# An antibody Fv against ribonuclease P protein component 2

The starting design is an antibody Fv that rests mainly on its light chain, against a largely helical face of ribonuclease P protein component 2 from unclassified Candidatus Micrarchaeota.

Target: MKPTMRFKQRYILFEVNGNENASLTEKEVRDFIFESLLSFFGEEGFARLAFKLISYDNNKKRGILRCERSIVGQFIASFALCGGIGGKNARIECLQTSGTIRKLASEVKKASSQAKP

Starting design: VH: QVQLVESGGGVVQPGRSLRLSCASSGFTFSSSGIHWVRQPPGKGLEWVAFIRNSGKRKYYSDSVKGRFTISRDNSKNTVYLQMNSLRAEDTALYYCARGRPGSEHHSLRKYWGQGTLVTVSS VL: EIVLTQSPSSLSASVQDRVTITCRASQVVGYGVAWFQQKPGKAPKLLIYAASIRSSGVPSRFRGSGSGTDFTLTISSLQPEDFATYYCQQLFRYPKTFGGGTKVDIK

Computed backbone of the complex, before any changes:
Amino acid sequence: MKPTMRFKQRYILFEVNGNENASLTEKEVRDFIFESLLSFFGEEGFARLAFKLISYDNNKKRGILRCERSIVGQFIASFALCGGIGGKNARIECLQTSGTIRKLASEVKKASSQAKP
Amino acid sequence: QVQLVESGGGVVQPGRSLRLSCASSGFTFSSSGIHWVRQPPGKGLEWVAFIRNSGKRKYYSDSVKGRFTISRDNSKNTVYLQMNSLRAEDTALYYCARGRPGSEHHSLRKYWGQGTLVTVSS
Amino acid sequence: EIVLTQSPSSLSASVQDRVTITCRASQVVGYGVAWFQQKPGKAPKLLIYAASIRSSGVPSRFRGSGSGTDFTLTISSLQPEDFATYYCQQLFRYPKTFGGGTKVDIK
Repeated sequence: MKPTMRFKQRYILFEVNGNENASLTEKEVRDFIFESLLSFFGEEGFARLAFKLISYDNNKKRGILRCERSIVGQFIASFALCGGIGGKNARIECLQTSGTIRKLASEVKKASSQAKP
Repeated sequence: QVQLVESGGGVVQPGRSLRLSCASSGFTFSSSGIHWVRQPPGKGLEWVAFIRNSGKRKYYSDSVKGRFTISRDNSKNTVYLQMNSLRAEDTALYYCARGRPGSEHHSLRKYWGQGTLVTVSS
Repeated sequence: EIVLTQSPSSLSASVQDRVTITCRASQVVGYGVAWFQQKPGKAPKLLIYAASIRSSGVPSRFRGSGSGTDFTLTISSLQPEDFATYYCQQLFRYPKTFGGGTKVDIK
């Protein structure tokens, strides 16, 4: 039996912004993403999410998430509703979405020069 | 400081009933659901039951379904486990556990009581 | 019901050793796994939730990883106070079953 894709996927390009973002580690950002989703979707909803952190460049403060197309709005909302990452003045901003990763991959490399020195 | 205190354990004969209580203190509101988890002496943890903060949704393990009933009285910050038709295999230390108030969705089972022992024997 | 199989069931290790404990779920549970530590005579203590997030106050030597069906708890430098039994629990559906436990003895 051939594997078939059950769900249409969507990719989200995100950026970590704020004047305290430079001190954040990759783990702190990853934990915040997971914690935000857990808070928004609840324990069972979180466990059933079919998502993946595809990439995150901690130097550029940009990354790509993959989720089901039907819940992209909820993913974006979950980050917007949470406070600062690690108790710092830093937040996740979703920059754009795409049906393909290729369109977003070059934008990760163009990350804002506003990160700390 | 959050404290959970279980009570109501004891020695009973098979076929009898007991009611356990889980009282919480250190917070002024009961905004999280409560789990019951049991541990037979020398054995591992077994999830038993859960009740949501509203009390409207309740869940049971298959081993206790139909015999145990979980309930809550939010005015007393207390959850109850009514255990009917007790069997020898129900012998265990019974813990209650909850998440942090205000963050119940993701701080699951952070707070535990010390347990109350139920022994079912002739 | 989702069965969680922990490996090993017991182990002995020296202080400062790297210890790895695995938990395998009988079906996919996403990132829906928590880890608990239990010392003799004490209630379980939450270590890790959402597969990889440390609960507050948990030392950084404890790390959780995995997704889907295969999960790992790693202690990067075992300390004397880490003598305990460790349990995984799945959060995917009721009944929210526990693994069978892994007893860690310090040589």

Numbering is sequential along each chain. Binder residues are marked heavy or light; all others are the target's. Light Tyr31 lies against Phe34, Phe46 and Phe51, while heavy Arg109 and light Lys96 form salt bridges with Glu43.

All structures and outcomes here are computed, not measured. Each round is compared with the parent sequence, the best design so far.

## The light-chain loops

Problem 1. Light Gly30 grazes Ala47, light Ser52 makes a backbone hydrogen bond with Lys27, and light Ile53 contacts Asp31, Phe34 and Glu35. What do light G30N, S52I and I53L do?

Solution. Together they are predicted to be helpful, and become part of the parent sequence. Light Asn30 hydrogen-bonds to the backbone of Ala47, Arg48 and Leu49, light Ile52 lies against Arg30 and Phe34, and light Leu53 keeps its predecessor's partners. Added polar and nonpolar contacts may both contribute.

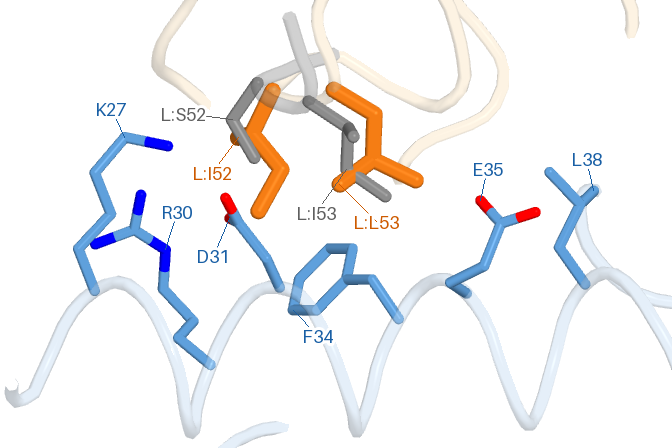
Light I53L and S52I near Lys27, Asp31 and Phe34, with old side chains gray, new ones orange and target residues blue. These views use one predicted model apiece and draw its polar contacts as dashes; the text follows the consensus of the predictions, so the two can differ.

Problem 2. Light Ile52 and Leu53 share Phe34, and light Phe92 covers Ala47 and Arg48. How do light I52L, L53Y and F92L fare?

Solution. The set is predicted to be very harmful, leaving no reliable pose. Tyrosine may crowd the helix, but no swap can be singled out.

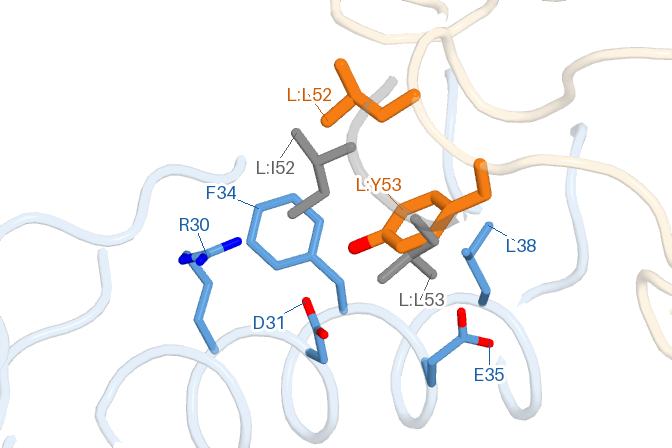
Light L53Y and I52L near Arg30, Phe34 and Glu35.

## CDR-H3 and the light-chain surface

Problem 3. Heavy His105 touches Leu38, light Arg54 sits near the similarly charged Lys27, and light Leu91 touches Glu43. What follows from heavy H105K with light R54L and L91K?

Solution. They are predicted to be harmless, and the parent sequence stays. Light Lys91 forms a salt bridge with Glu43, while the other two make no lasting contact. Gains and losses may cancel.

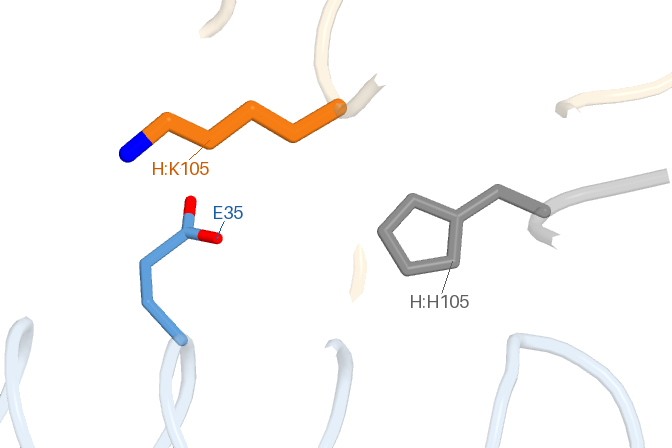
Heavy H105K near Glu35, with the old binder laid onto the new pose.

Problem 4. Heavy His105 meets Leu38, light Asn30 bonds to the backbone around Arg48, and light Ala50 touches Phe46. What about heavy H105I with light N30Y and A50W?

Solution. A very harmful effect is predicted, with no dependable placement. Tyrosine probably cannot reproduce asparagine's bonds, and tryptophan may overfill alanine's space.

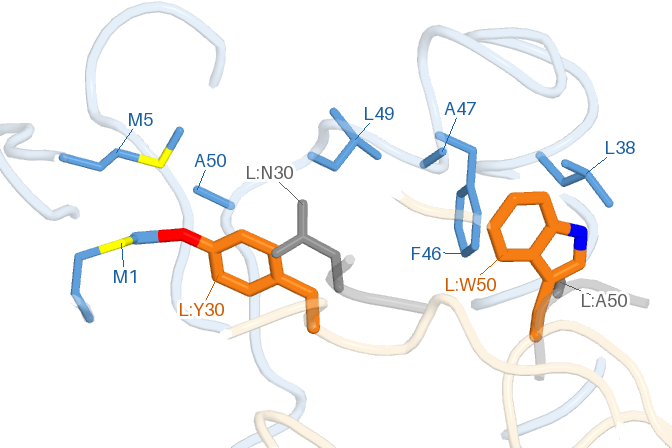
Light N30Y and A50W near Phe46, Ala47 and Leu49.

Problem 5. What does heavy H105K do alone, where histidine touches Leu38?

Solution. It is predicted to be harmless and is not kept. Lysine touches Ser39 instead, suggesting that the Leu38 contact is dispensable here.

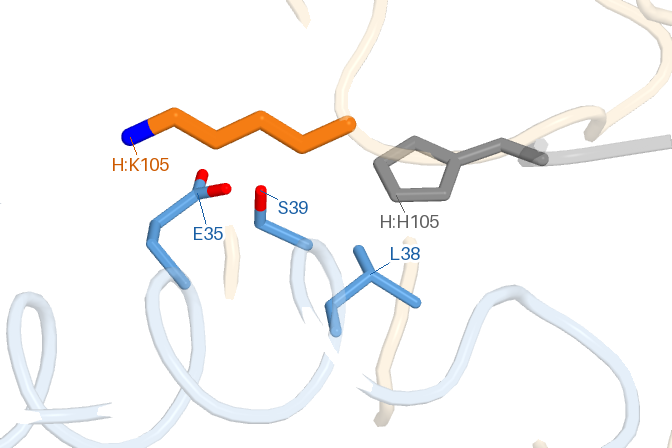
Heavy H105K near Leu38 and Ser39, with the old binder laid onto the new pose.

Problem 6. Heavy Arg100 has no consistent partner on the target. What does heavy R100S change?

Solution. This swap is predicted to be harmless, leaving the parent sequence in place. Serine hydrogen-bonds to Glu43, perhaps gaining little over the water it displaces.

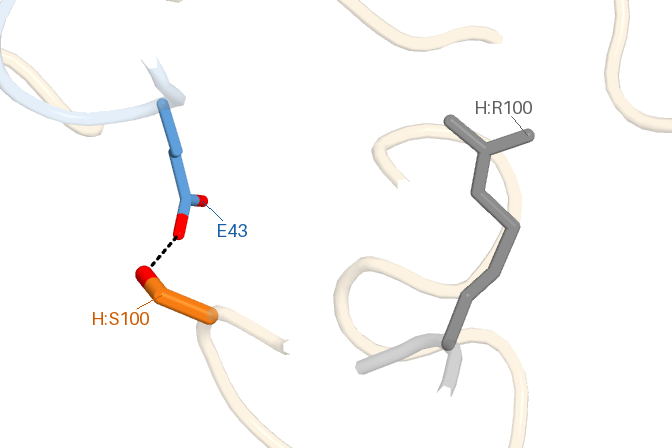
Heavy R100S near Glu43, with the old binder laid onto the new pose.

## Around Ala47 and Glu43

Problem 7. Light Gly32 only brushes Ala47. What is the effect of light G32D?

Solution. Aspartate is predicted to be very harmful, and no credible pose emerges. It probably brings bulk and negative charge into a tight spot near Glu43 and Glu44.

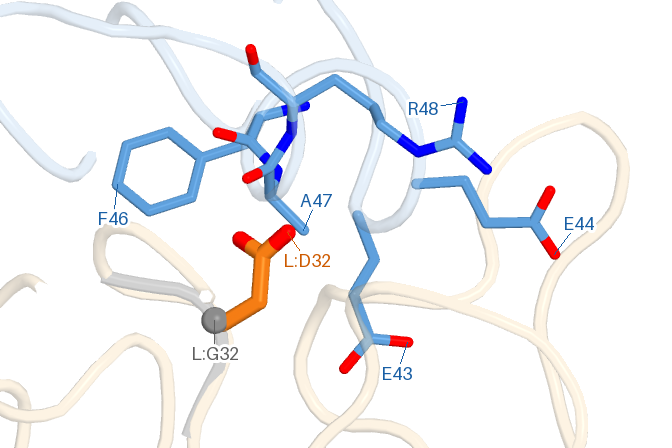
Light G32D near Glu43, Glu44 and Ala47, with the variant laid onto the earlier pose.

Problem 8. Heavy Ser107 rests against Glu43. How does heavy S107G compare?

Solution. It is predicted to be harmless and is not adopted. Glycine loses the contact, which evidently contributes little.

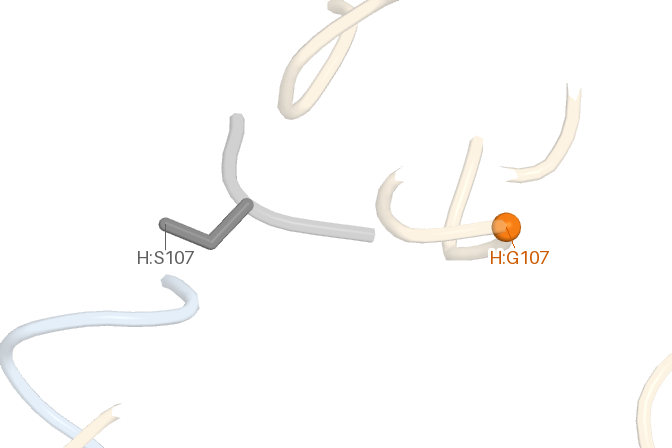
Heavy S107G, with the old binder laid onto the new pose and no target residue close enough to draw.

Problem 9. Light Tyr31 meets three phenylalanines, light Gly32 skims Ala47, and light Leu53 lies on the Phe34 helix. What do light Y31I, G32H and L53F do?

Solution. The combination is predicted to be very harmful, without a trustworthy pose. Lost aromatic packing or crowding by either new ring could be responsible.

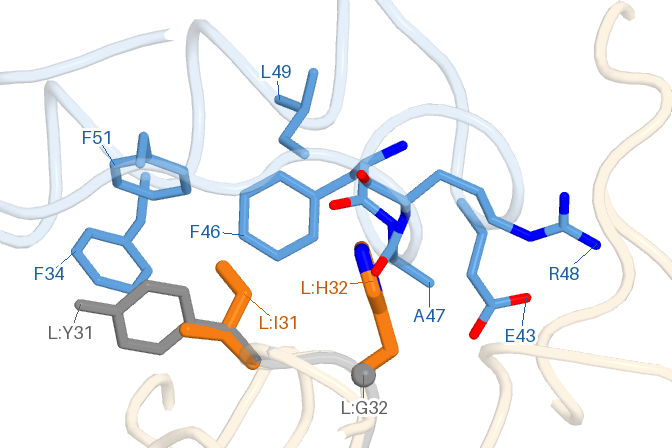
Light Y31I and G32H near Phe34, Phe46, Ala47 and Phe51, with the variant laid onto the earlier pose.

Problem 10. Light Gly32 makes only glancing contact with Ala47. What about light G32A?

Solution. Alanine is predicted to be helpful and joins the parent sequence. Its methyl group sits against Ala47, probably filling a gap that suits aspartate poorly. Elsewhere, light Tyr31 gains a hydrogen bond to the Phe51 backbone, light Arg63 meets Lys27 despite their like charges, and light Leu91 eases away from Glu43.

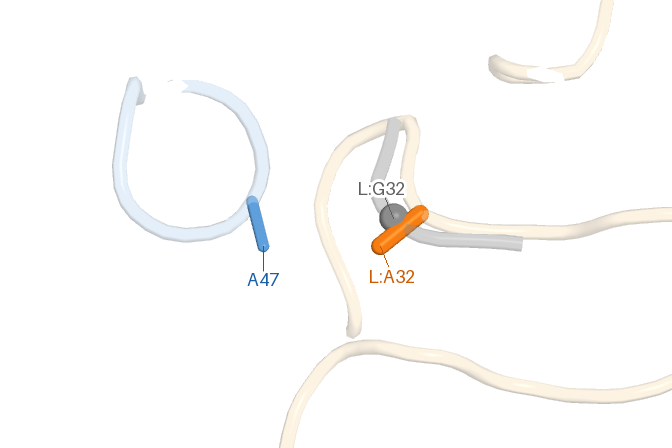
Light G32A beside Ala47.

Problem 11. Heavy Leu108 leans on Glu43. What does heavy L108A do?

Solution. The change is predicted to be harmless, and the parent sequence stands. Alanine loses the contact, suggesting that leucine gains little from this charged neighbor.

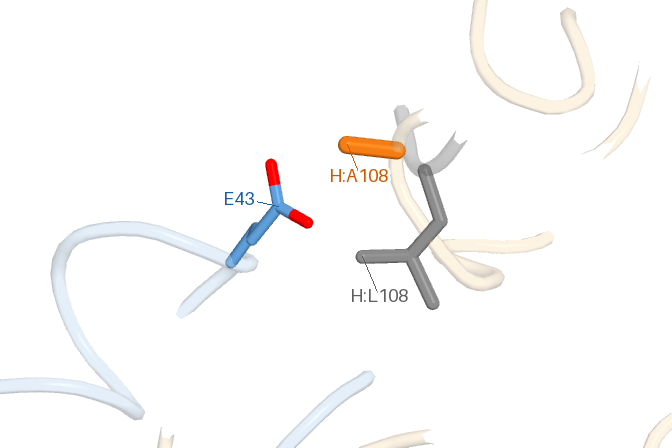
Heavy L108A beside Glu43.

## CDR-L2, CDR-L3 and their neighbors

Problem 12. Light Leu53 contacts Asp31, Phe34 and Glu35. How does light L53I, restoring the starting residue, fare?

Solution. The reversal is predicted to be very harmful. Isoleucine keeps Phe34 and Glu35 but loses Asp31. It does reach Asp31 in the starting design, so its branching near the backbone may fit poorly among the swaps since adopted.

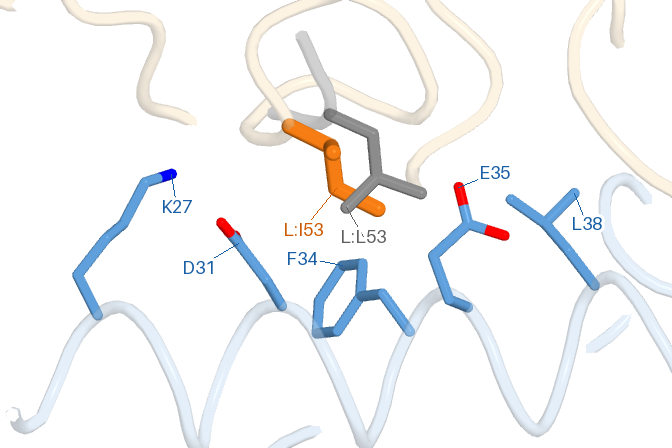
Light L53I near Asp31, Phe34 and Glu35.

Problem 13. Light Phe92 lies over Ala47 and Arg48. What does light F92L do alone?

Solution. Leucine is predicted to be harmful. It touches the same two residues, so the contacts do not explain the decline.

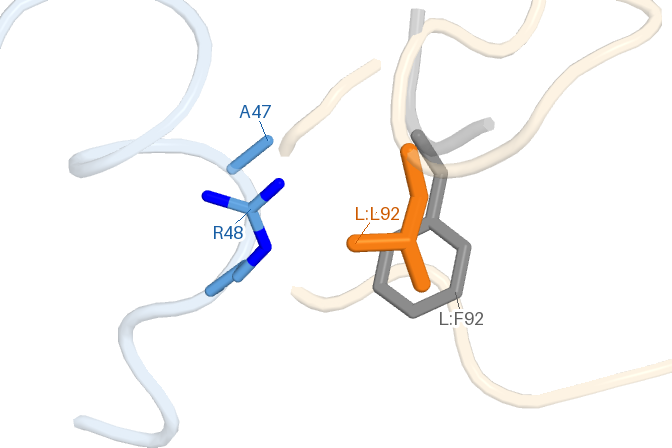
Light F92L near Ala47 and Arg48.

Problem 14. Heavy Arg52 forms a salt bridge with Glu44, light Ala50 touches Phe46, and light Leu91 grazes Glu43 and Ala47. What follows from heavy R52Y with light A50K and L91E?

Solution. These swaps are predicted to be very harmful, and the pose becomes uncertain. Possible causes include the lost salt bridge, lysine crowding Phe46 and glutamate repelling Glu43.

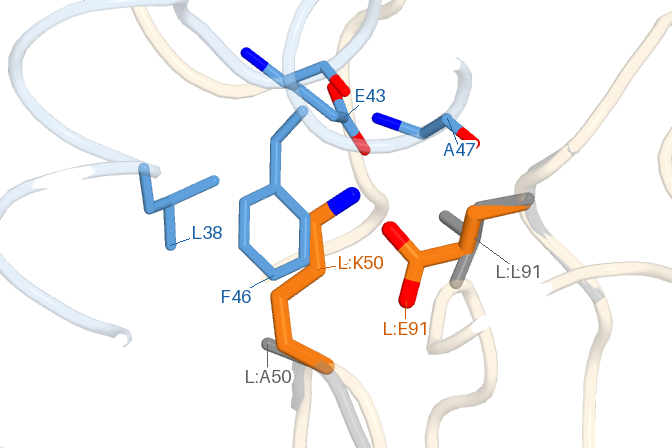
Light A50K and L91E near Glu43 and Phe46, with the variant laid onto the earlier pose.

Problem 15. Heavy Leu108 touches Glu43, light Leu53 spans Asp31, Phe34 and Glu35, and light Arg54 neighbors Lys27. What about heavy L108R with light L53D and R54Y?

Solution. The trio is predicted to be very harmful, yielding no convincing pose. Aspartate between two acidic residues is a plausible cause, though it is not tested alone.

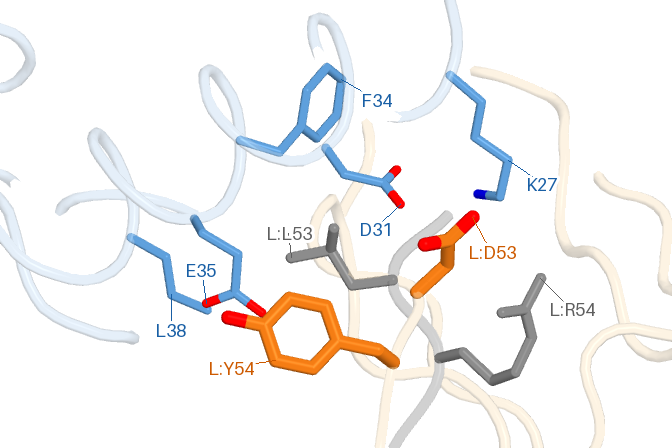
Light L53D and R54Y near Lys27, Asp31 and Glu35, with the variant laid onto the earlier pose.

Problem 16. Light Phe92 contacts Ala47 and Arg48. How does light F92M compare?

Solution. Methionine is predicted to be harmless and is not kept. It retains only Ala47, so a ring seems unnecessary; its flexible chain may adapt better than branched leucine.

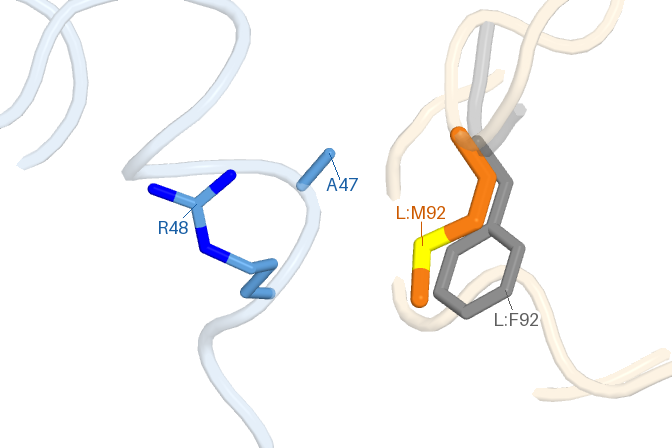
Light F92M near Ala47 and Arg48.

## The whole interface

The best design comes from round 10 and carries light G30N, G32A, S52I and I53L. It is predicted to be far better than the start, with a confidently modelled interface.

Final design: VH: QVQLVESGGGVVQPGRSLRLSCASSGFTFSSSGIHWVRQPPGKGLEWVAFIRNSGKRKYYSDSVKGRFTISRDNSKNTVYLQMNSLRAEDTALYYCARGRPGSEHHSLRKYWGQGTLVTVSS VL: EIVLTQSPSSLSASVQDRVTITCRASQVVNYAVAWFQQKPGKAPKLLIYAAILRSSGVPSRFRGSGSGTDFTLTISSLQPEDFATYYCQQLFRYPKTFGGGTKVDIK

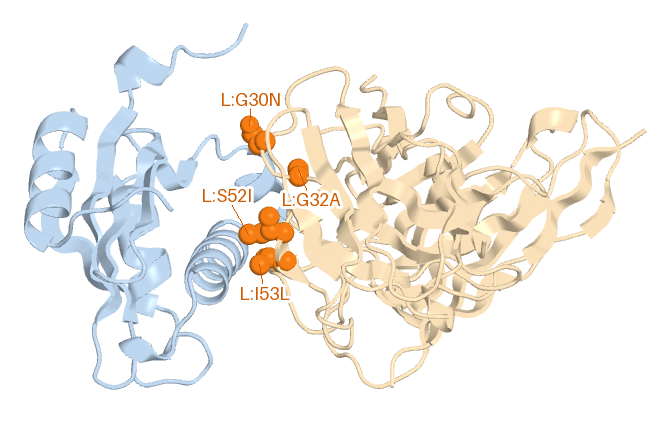
The final complex, with the target pale blue, the binder pale orange and side chains that differ from the start as orange spheres.

The predictions favor a closely fitted light chain over the target's nonpolar patch. Leucine at light 53 suits the Phe34 helix, and alanine at light 32 suits Ala47; these are the best-supported gains. Light 92 takes phenylalanine or methionine. Less directly, the predictions support light Asn30 for backbone hydrogen bonds, light Tyr31 against the phenylalanines, small light Ala50 against Phe46, and nonpolar light Ile52 against Arg30 and Phe34.

Heavy 100, 105, 107 and 108 each tolerate a swap, and new bonds to Glu43 bring no predicted gain. The predictions disfavor aspartate at light 32, isoleucine at light 53 and leucine at light 92. Bulky or charged residues at light 50 and 53 also look risky, though they appear only alongside other swaps.